Biochemist: The target is a Peptidase S24/S26A/S26B/S26C domain-containing protein from Chromatiaceae, possibly just one domain of it, and the binder is a 65-residue minibinder.
Target sequence: MKLHHQQAVLGPDGCLAAALDDGEQVVLRVTGDCMTPDLQDRAKVRVARSRLFVPGDVVAFYSVHQHRLMMHRFLGYVRSHGQWKLMTMADRGVRPDPLVAWPGVLGRVVAQSDRAYQVAPGKRLLAVGRYIVFCSRLLARHR
Starting design: MTKEEIYEKYVKEFEEALNAGAKEAPSLPPDGFSGIFPENDSTKEGREKDLKKYKKFLAFYLSFQ

This is the structural model for those sequences.
């Protein structure tokens, strides 16, 4: 096995790339319909630094596989190659994203179009169910 | 262009946009992501806060390019 992730993906100033300090937020425009109807294409979303996610949260992160920023549903944490990573999935998708490493995490969506974003209990339950299903598939692969 | 040249270009463009009262940062290529929206007032202090936040975000984004 090759290690393709550097432990520290450093920004131009030579430190770990933490795009937001504690307490900071940023407003971004989303593209695509992968999270409709919860997040609309071209919507303005507010992203807050978060060090802890619960199933059903929406994570903003950089995808090295898609070469762009993504905002997908958090399902749960997965231990991979000695590191905790995030399992995420588009609401309209059929399988989880490639696991997300912490250096790529921007934060959690807390508002859309100046309105607080609240995750419906059904969305959280679905995220838990998906996490169980896909983690079971990962474990079966390792047997 | 080098990452440093791209960084300087977008920082300059955003700074100019803030000075002109823009409500939205220029889009970041290639993904069409619209970038950061200014959140502070148009005072010198407000523009400096918005620019500082943009620089951190842009550095984060470019670290993956």
């Amino acid at each position: 096995m090759k290690l393709h992730h550097q432990q520290a993906v450093l920004g131009p100033d030579g430190c770990l790339a933490a795009a937001l300090d504690d307490g900071e937020q940023v407003v971004l425009r989303v593209t695509g319909d992968c999270m409709t109807p919860d997040l609309q294409d071209r919507a303005k979303v507010r992203v807050a630094r978060s060090r802890l996610f619960v199933p059903g949260d929406v994570v903003a992160f950089y995808s090295v596989h898609q070469h762009r920023l993504m905002m997908h549903r958090f399902l749960g944490y997965v231990r991979s190659h000695g590191q905790w990573k995030l399992m995420t999935m588009a609401d309209r998708g059929v399988r989880p994203d490639p696991l997300v490493a912490w250096p790529g995490v921007l934060g959690r969506v807390v508002a859309q179009s100046d309105r607080a974003y609240q995750v419906a209990p059904g969305k959280r339950l679905l995220a838990v169910g998906r996490y169980i299903v896909f983690c079971s598939r990962l474990l079966a692969r390792h047997r | 262009m080098t990452k440093e040249e791209i960084y300087e270009k977008y920082v300059k463009e955003f700074e100019e946009a803030l000075n002109a009262g823009a409500k939205e940062a220029p889009s970041l290529p290639p993904d069409g992501f619209s970038g950061i929206f200014p959140e502070n007032d148009s005072t010198k202090e407000g523009r400096e806060k918005d620019l500082k936040k943009y620089k951190k975000f842009l550095a984060f984004y470019l670290s993956f390019q």
Nothing here is measured: the structures are predicted, and each binding label rests on how the predicted interface scores. The first round pairs I36->N with F37->W, neighbours on the binder's strand 1. How does it fare?

Structural biologist: The pair is predicted to bind much more weakly, so the starting design remains the working design. There, I36 rests against the target's V26, while F37 pairs backbone to backbone with V27 and covers V27, L28, R29 and K44. The variant's placement is too uncertain to read new contacts. Polar asparagine probably suits greasy V26 poorly, but the two effects can't be separated.

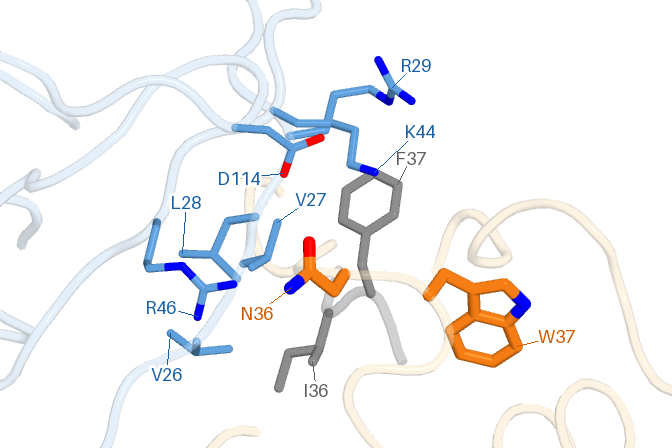
I36->N and F37->W laid onto the earlier design's pose, near target residues V26, V27 and R29, with the old side chains gray, the new ones orange and the target blue. Throughout, dashed lines are the polar contacts of just the one model drawn; a bond that most other predictions lack is treated as absent in the text.

Biochemist: Next come E39->K, in the loop after the strand, and S63->T, late in helix 2.

Structural biologist: This round is expected to reduce affinity, and neither substitution is kept. E39 forms a salt bridge with the target's R46 and touches V27; S63 only grazes L10, G11 and A17. The variant has no reliable placement. A likely problem is that K39 would bring positive charge towards R46, though S63->T may contribute.

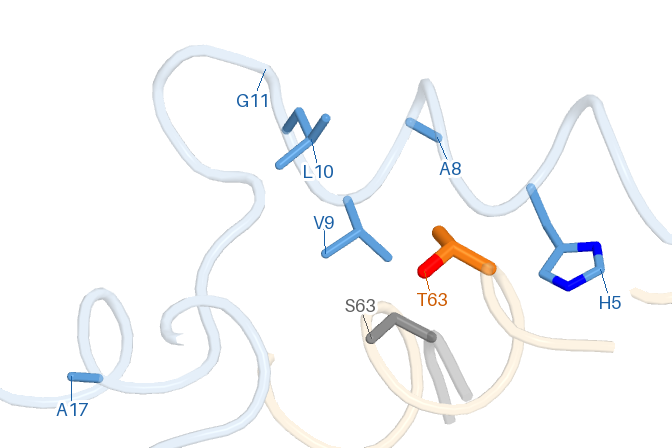
S63->T beside target residues V9, L10, G11 and A17.

Biochemist: Then two helix 2 positions change together: K56->M and F60->Y.

Structural biologist: Weaker binding is predicted, and the working design stands. K56 makes salt bridges with the target's D21 and E24, and F60 sits against A17, A19 and G104. The new pose is again too uncertain to interpret. Methionine has no charge to offer those two acids, which may explain part of the loss; the share due to Y60 is unknown.

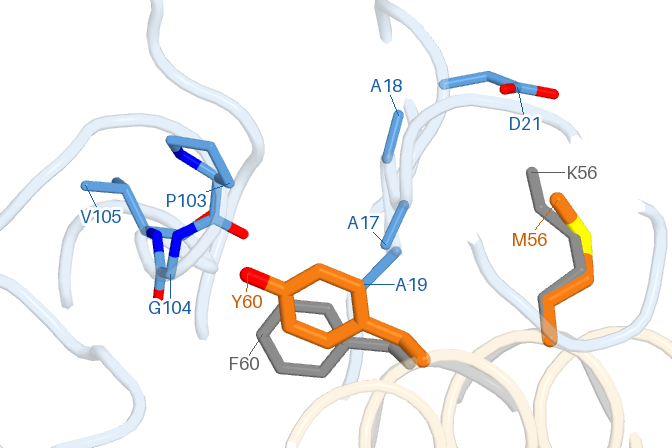
K56->M and F60->Y laid onto the earlier design's pose, near target residues A19, D21 and G104.

Biochemist: Back on strand 1, G35->T is tried alone. What does a side chain do there?

Structural biologist: It is predicted to bind more tightly, so T35 joins the working design. G35 has only faint contact with the target's V27, L28 and R29. T35 pairs with R29 through its backbone and also rests against it, perhaps because threonine has a side chain to offer where glycine has none. The whole pose shifts too: F33 leaves L28 and L69 for T31 and R42.

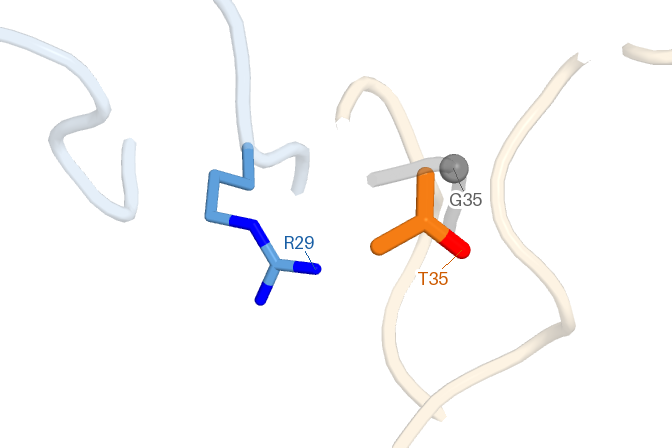
G35->T beside target residue R29.

Biochemist: With T35 in place, F37->M swaps an aromatic ring for a flexible, greasy chain.

Structural biologist: The swap is expected to reduce affinity, and F37 stays. M37 keeps the backbone pairing with the target's V27 and still touches V27 and K44, but it no longer covers L28 or R29. Nearby, F33 loses R42 and T35 loses its side-chain contact with R29. Methionine may simply fill this site less well than the ring.

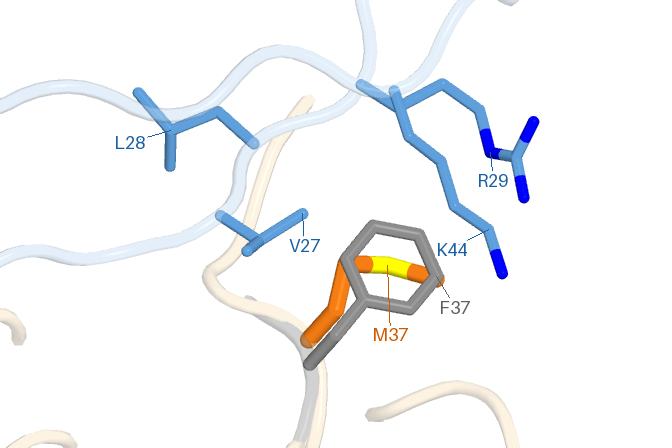
F37->M among target residues V27, L28, R29 and K44.

Biochemist: What about L62->H, on helix 2?

Structural biologist: The variant is predicted to bind more weakly and is set aside. Neither L62 nor H62 has a lasting contact with the target, so the direct contacts don't explain the result. The changes lie elsewhere: F33 trades the target's R42 for R68, and T35 stops resting against R29.

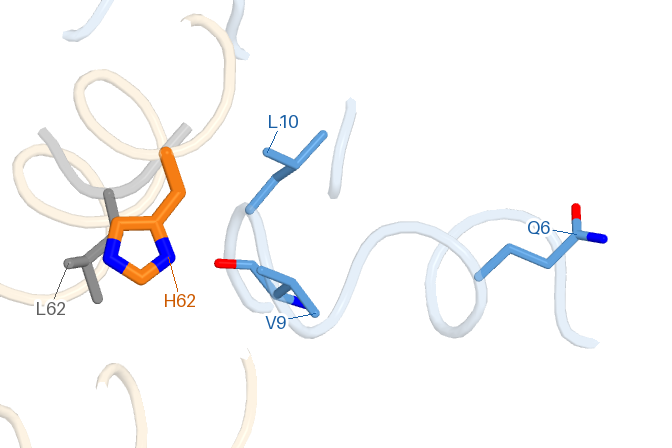
L62->H near target residues Q6, V9 and L10.

Biochemist: F33->D puts an acid on strand 1 in place of a large ring.

Structural biologist: Predicted affinity is essentially unchanged, so the working design keeps F33. That residue pairs with the target's R29 through its backbone and lies against V30, T31 and R42. D33 keeps T31 and gains a salt bridge with R42, while the binder's D31 reaches R68. The new charge pairing may offset the lost ring contacts.

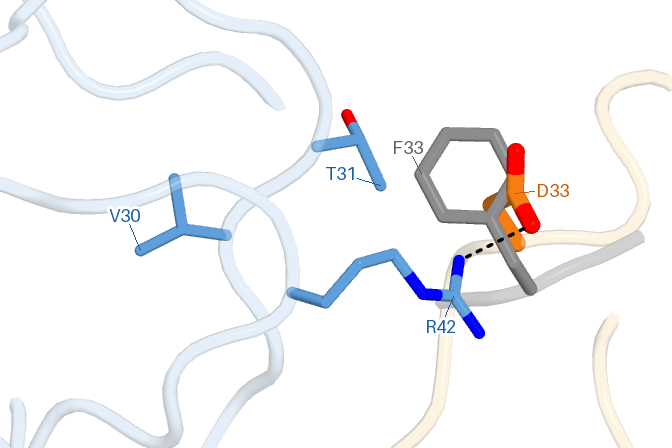
F33->D beside target residues V30, T31 and R42.

Biochemist: The next round combines E4->Y on helix 1 with K53->M on helix 2.

Structural biologist: A large loss of affinity is predicted, and both originals remain. E4 touches the target's M1. The side chain of K53 hydrogen-bonds to the backbone of Q25 and lies along V26. The variant's pose can't be trusted for detail, but methionine cannot replace that hydrogen bond, a plausible part of the loss. E4->Y may matter as well.

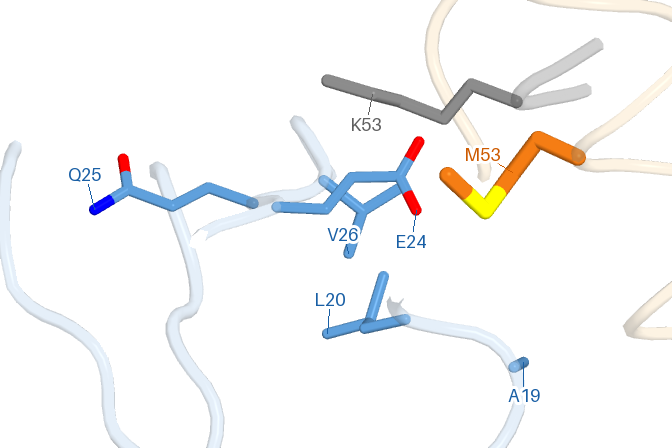
K53->M near target residues E24, Q25 and V26.

Biochemist: Now S34->T on strand 1 comes with F60->W on helix 2.

Structural biologist: Together they are expected to enhance affinity, and both enter the working design. T34 keeps the same light touches on the target's R29, V30 and L69 that S34 has. F60 sits against A19, Y62, G104 and L106; W60 keeps all four, adds L69, and hydrogen-bonds through its side chain to the backbone of P103. Tryptophan's larger, partly polar ring system may suit this pocket, although the pair isn't separated. F33 now pairs with T31 and rests on R68.

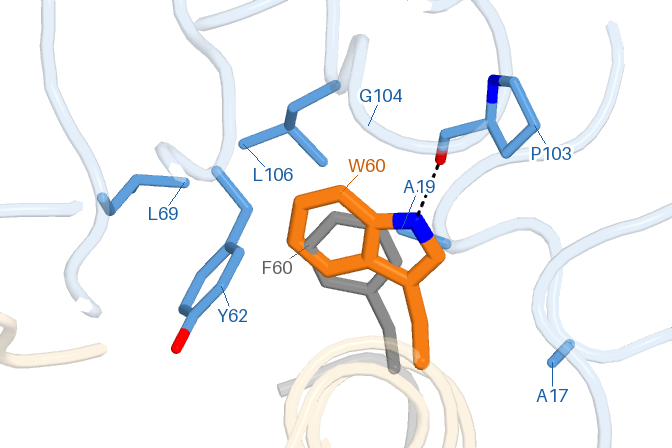
F60->W among target residues A19, Y62, L69, P103 and G104.

Biochemist: F33->Q and W60->M follow, again one on the strand and one on the helix.

Structural biologist: This pair is predicted to bind far more weakly, so F33 and W60 stay. Q33 hydrogen-bonds to the target's T31 but loses the backbone pairing there and the contact with R68. M60 abandons Y62, L69, P103, G104 and L106, settling on G14, C15 and A19. Losing the broad aromatic surface is a likely contributor, but the round doesn't isolate it.

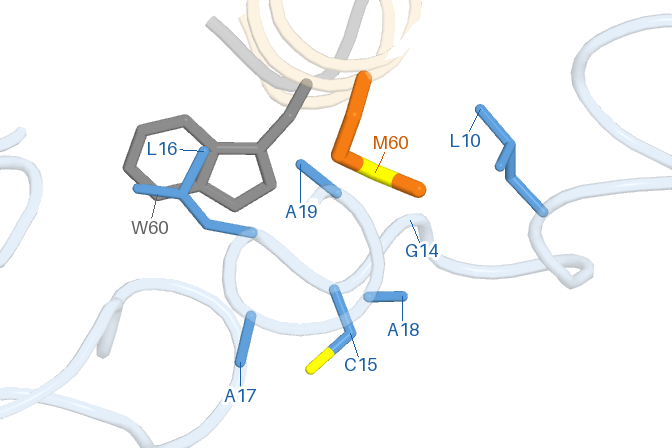
W60->M near target residues G14, C15 and A19.

Biochemist: Next, F37->Y adds a hydroxyl to the ring, and E39->W replaces an acid with a bulky aromatic.

Structural biologist: Binding is predicted to weaken, and the working design is unchanged. Y37 keeps its backbone pairing with the target's V27 and its contacts with V27, L28 and K44, but not R29. W39 loses both the salt bridge with R46 and the touch on V27. Tryptophan can't supply the missing negative charge, which may count against it; Y37 could also be at fault.

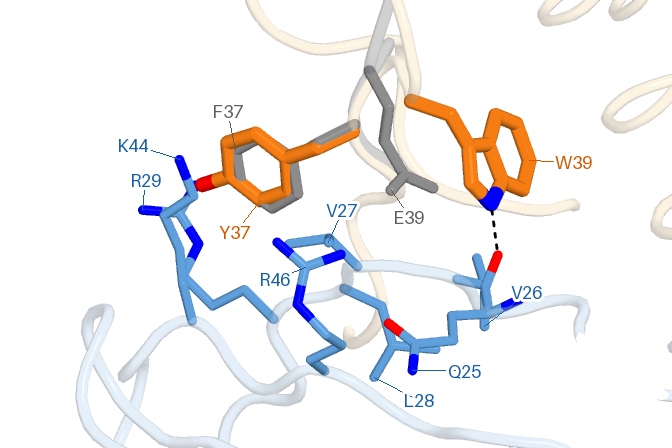
F37->Y and E39->W near target residues V27, R29, K44 and R46.

Biochemist: F33->M and F64->L each trade a ring for a smaller greasy chain.

Structural biologist: No real change in affinity is predicted, and neither is carried forward. M33 still lies on the target's T31 and R68 but gives up the backbone pairing with T31. L64 touches the same Y62, P103 and G104 as F64. Greasy contact without a ring may be enough at 64, unless one change masks the other.

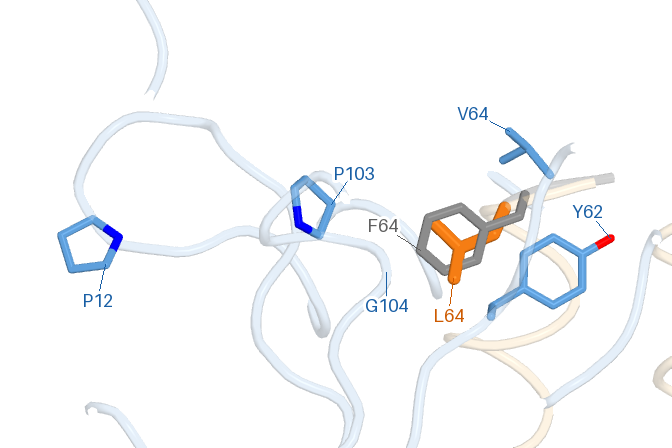
F64->L beside target residues Y62, P103 and G104.

Biochemist: S63->A is a small trim on helix 2, made alone.

Structural biologist: The predicted affinity holds level, and S63 stays. S63 has no lasting target contact at this stage, whereas A63 rests against the target's L16. Against that gain, F33 loses its pairing with T31 and its contact with R68. These shifts may cancel out.

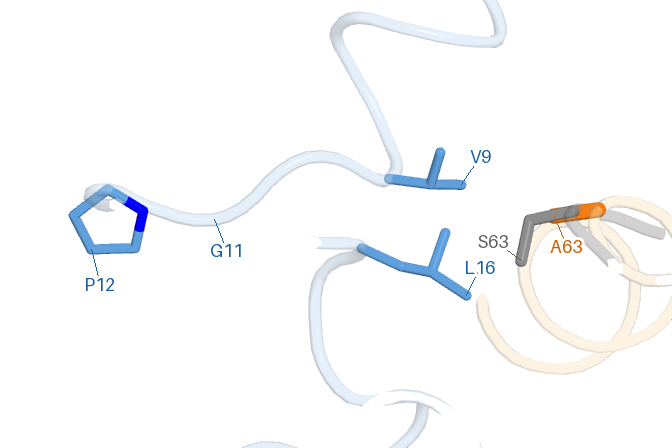
S63->A near target residues V9, G11, P12 and L16.

Biochemist: Also on helix 2, F57->Y is paired with A59->L.

Structural biologist: Again the prediction barely moves, and the working design keeps F57 and A59. F57 rests on the target's L106, while Y57 only skims L69. A59 grazes A8, and L59 grazes L16. All these contacts are thin, which may be why little changes.

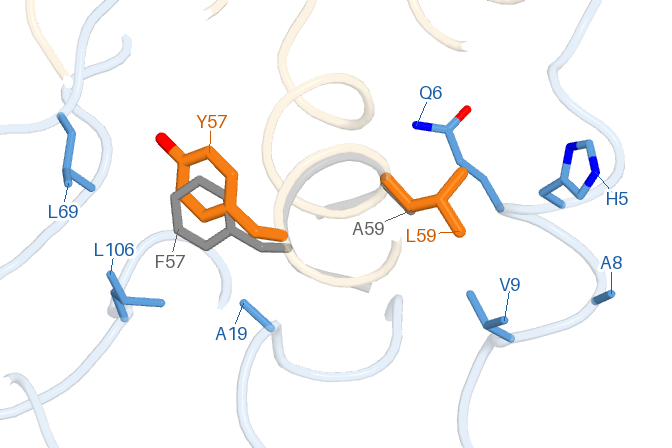
F57->Y and A59->L near target residues A8, L69 and L106.

Biochemist: Y61->V removes a ring from helix 2.

Structural biologist: It is predicted to bind about as well as the working design, which keeps Y61. The tyrosine lies against the target's Y62; V61 makes only slight contact with it, and F33 loses its backbone pairing with T31. The prediction seems to place little weight on this ring.

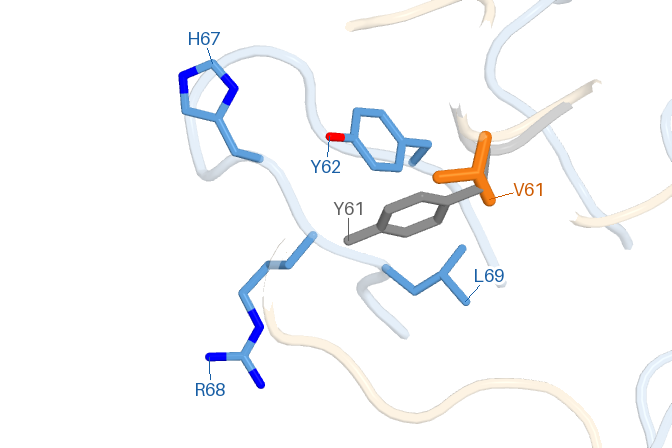
Y61->V near target residues Y62, H67, R68 and L69.

Biochemist: On strand 1, F33->H now comes with T34->L.

Structural biologist: This round is predicted to bind more tightly, so H33 and L34 enter the working design. H33 keeps the backbone pairing with the target's T31 and the contact with R68, and its side chain adds a hydrogen bond to the backbone of L69. L34 settles on L28 and L69, where T34 has only light touches. A greasy side chain plausibly suits those leucines, but credit belongs to the pair. P30 also gains R68, while K53 leaves V26.

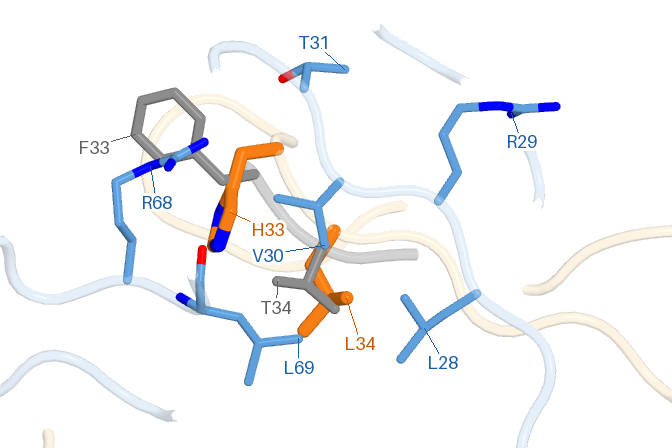
F33->H and T34->L among target residues L28, T31, R68 and L69.

Biochemist: E24->Y, in the loop before the strand, joins A59->Q on helix 2.

Structural biologist: The pair is expected to reduce affinity, and the working design holds. The binder's E24 makes a salt bridge with the target's R29; Y24 has no lasting contact. At 59, a faint touch on V9 becomes a faint touch on L3. The lost charge pairing is the more visible change, though the two aren't tested apart.

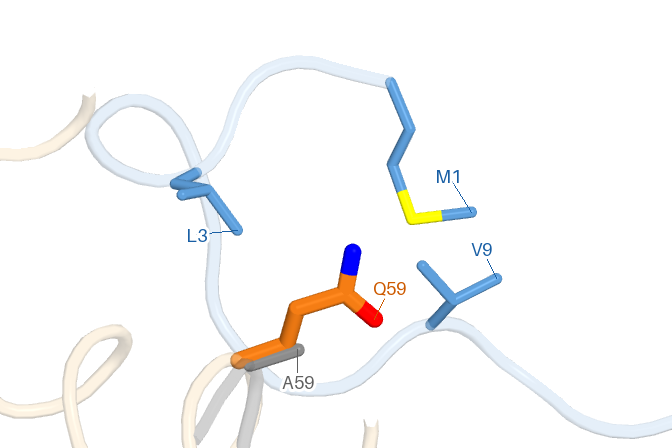
A59->Q near target residues M1, L3 and V9.

Biochemist: F37->L tests another greasy replacement, this time alone.

Structural biologist: It is predicted to bind much more weakly, so F37 remains. Yet L37 keeps the backbone pairing with the target's V27 and still touches V27, L28, R29 and K44. The contact list doesn't explain so large a drop. Around it, P30 loses R68, and H33 exchanges its hydrogen bond to the backbone of L69 for one to R68.

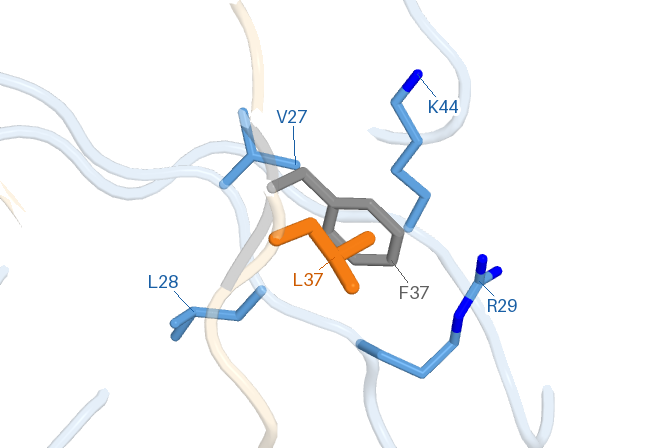
F37->L among target residues V27, L28, R29 and K44.

Biochemist: And K56->N with F57->V, side by side on helix 2?

Structural biologist: Weaker binding is predicted, and neither is adopted. K56 lies on the target's A19 and L20 and makes salt bridges with D21 and E24. N56 merely grazes Q6 and A19. V57 gives up L106 for slight contact with A19 and L20. Losing lysine's charge is a plausible cause, but V57 and the loss of H33's hydrogen bonds to T31 and L69 cloud the picture.

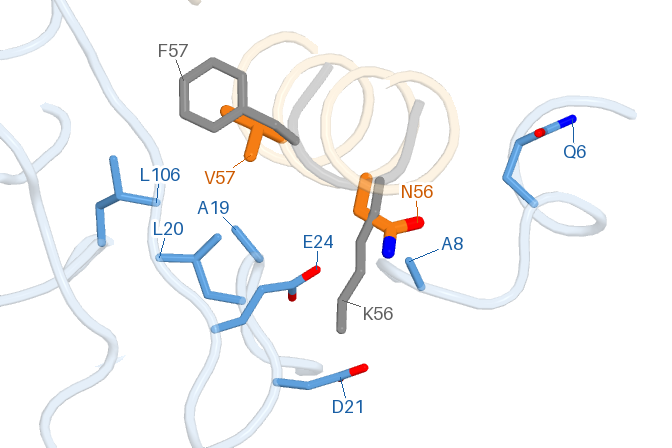
K56->N and F57->V near target residues A19, D21, E24 and L106.

Biochemist: Which design stands at the end?

Structural biologist: The one carrying H33, L34, T35 and W60, predicted to bind much more tightly than the starting design.
Final design: MTKEEIYEKYVKEFEEALNAGAKEAPSLPPDGHLTIFPENDSTKEGREKDLKKYKKFLAWYLSFQ

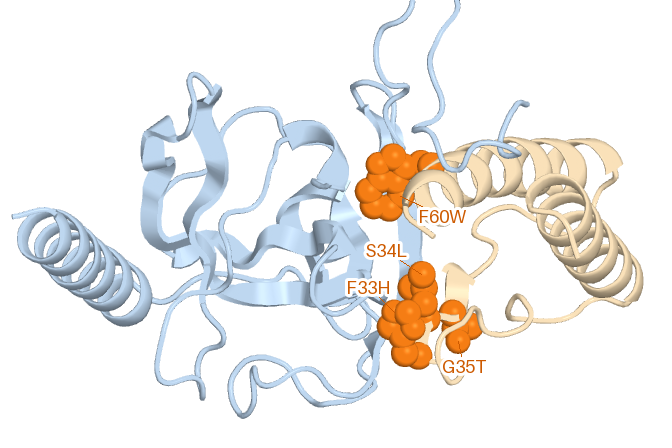
The whole final complex, with the target pale blue, the binder pale orange and the side chains that differ from the start shown as orange spheres.

Biochemist: So what does this target want from a binder?

Structural biologist: The predictions favor a strand that pairs with the target's V27, R29 and T31 through the backbones of residues 37, 35 and 33. Position 37 favors phenylalanine: methionine and leucine each do worse alone, and tryptophan and tyrosine do worse in pairs. Threonine beats glycine at 35, a result that stands on its own. Greasy side chains look suited to 36, facing V26, and to 34, facing L28 and L69, though both lessons come from paired changes. Position 33 is more forgiving: aspartate alone holds level, and histidine does well alongside L34.

Biochemist: And away from the strand?

Structural biologist: Charge matching seems to matter. The predictions favor acids at 24 and 39, facing the target's R29 and R46, and lysine at 56, facing D21 and E24. Lysine at 53 can reach the backbone of Q25. Every replacement tried at these four positions does worse, but always with a partner. At 60, a broad aromatic that reaches Y62, L69 and P103 looks best, again from paired rounds. Positions 61 and 63 tolerate trimming to valine and alanine, and 64 appears to accept leucine. L62 is best left alone, even though its contacts don't show why. Above all, avoid replacing F37 or stripping charge from the residues that face charged partners.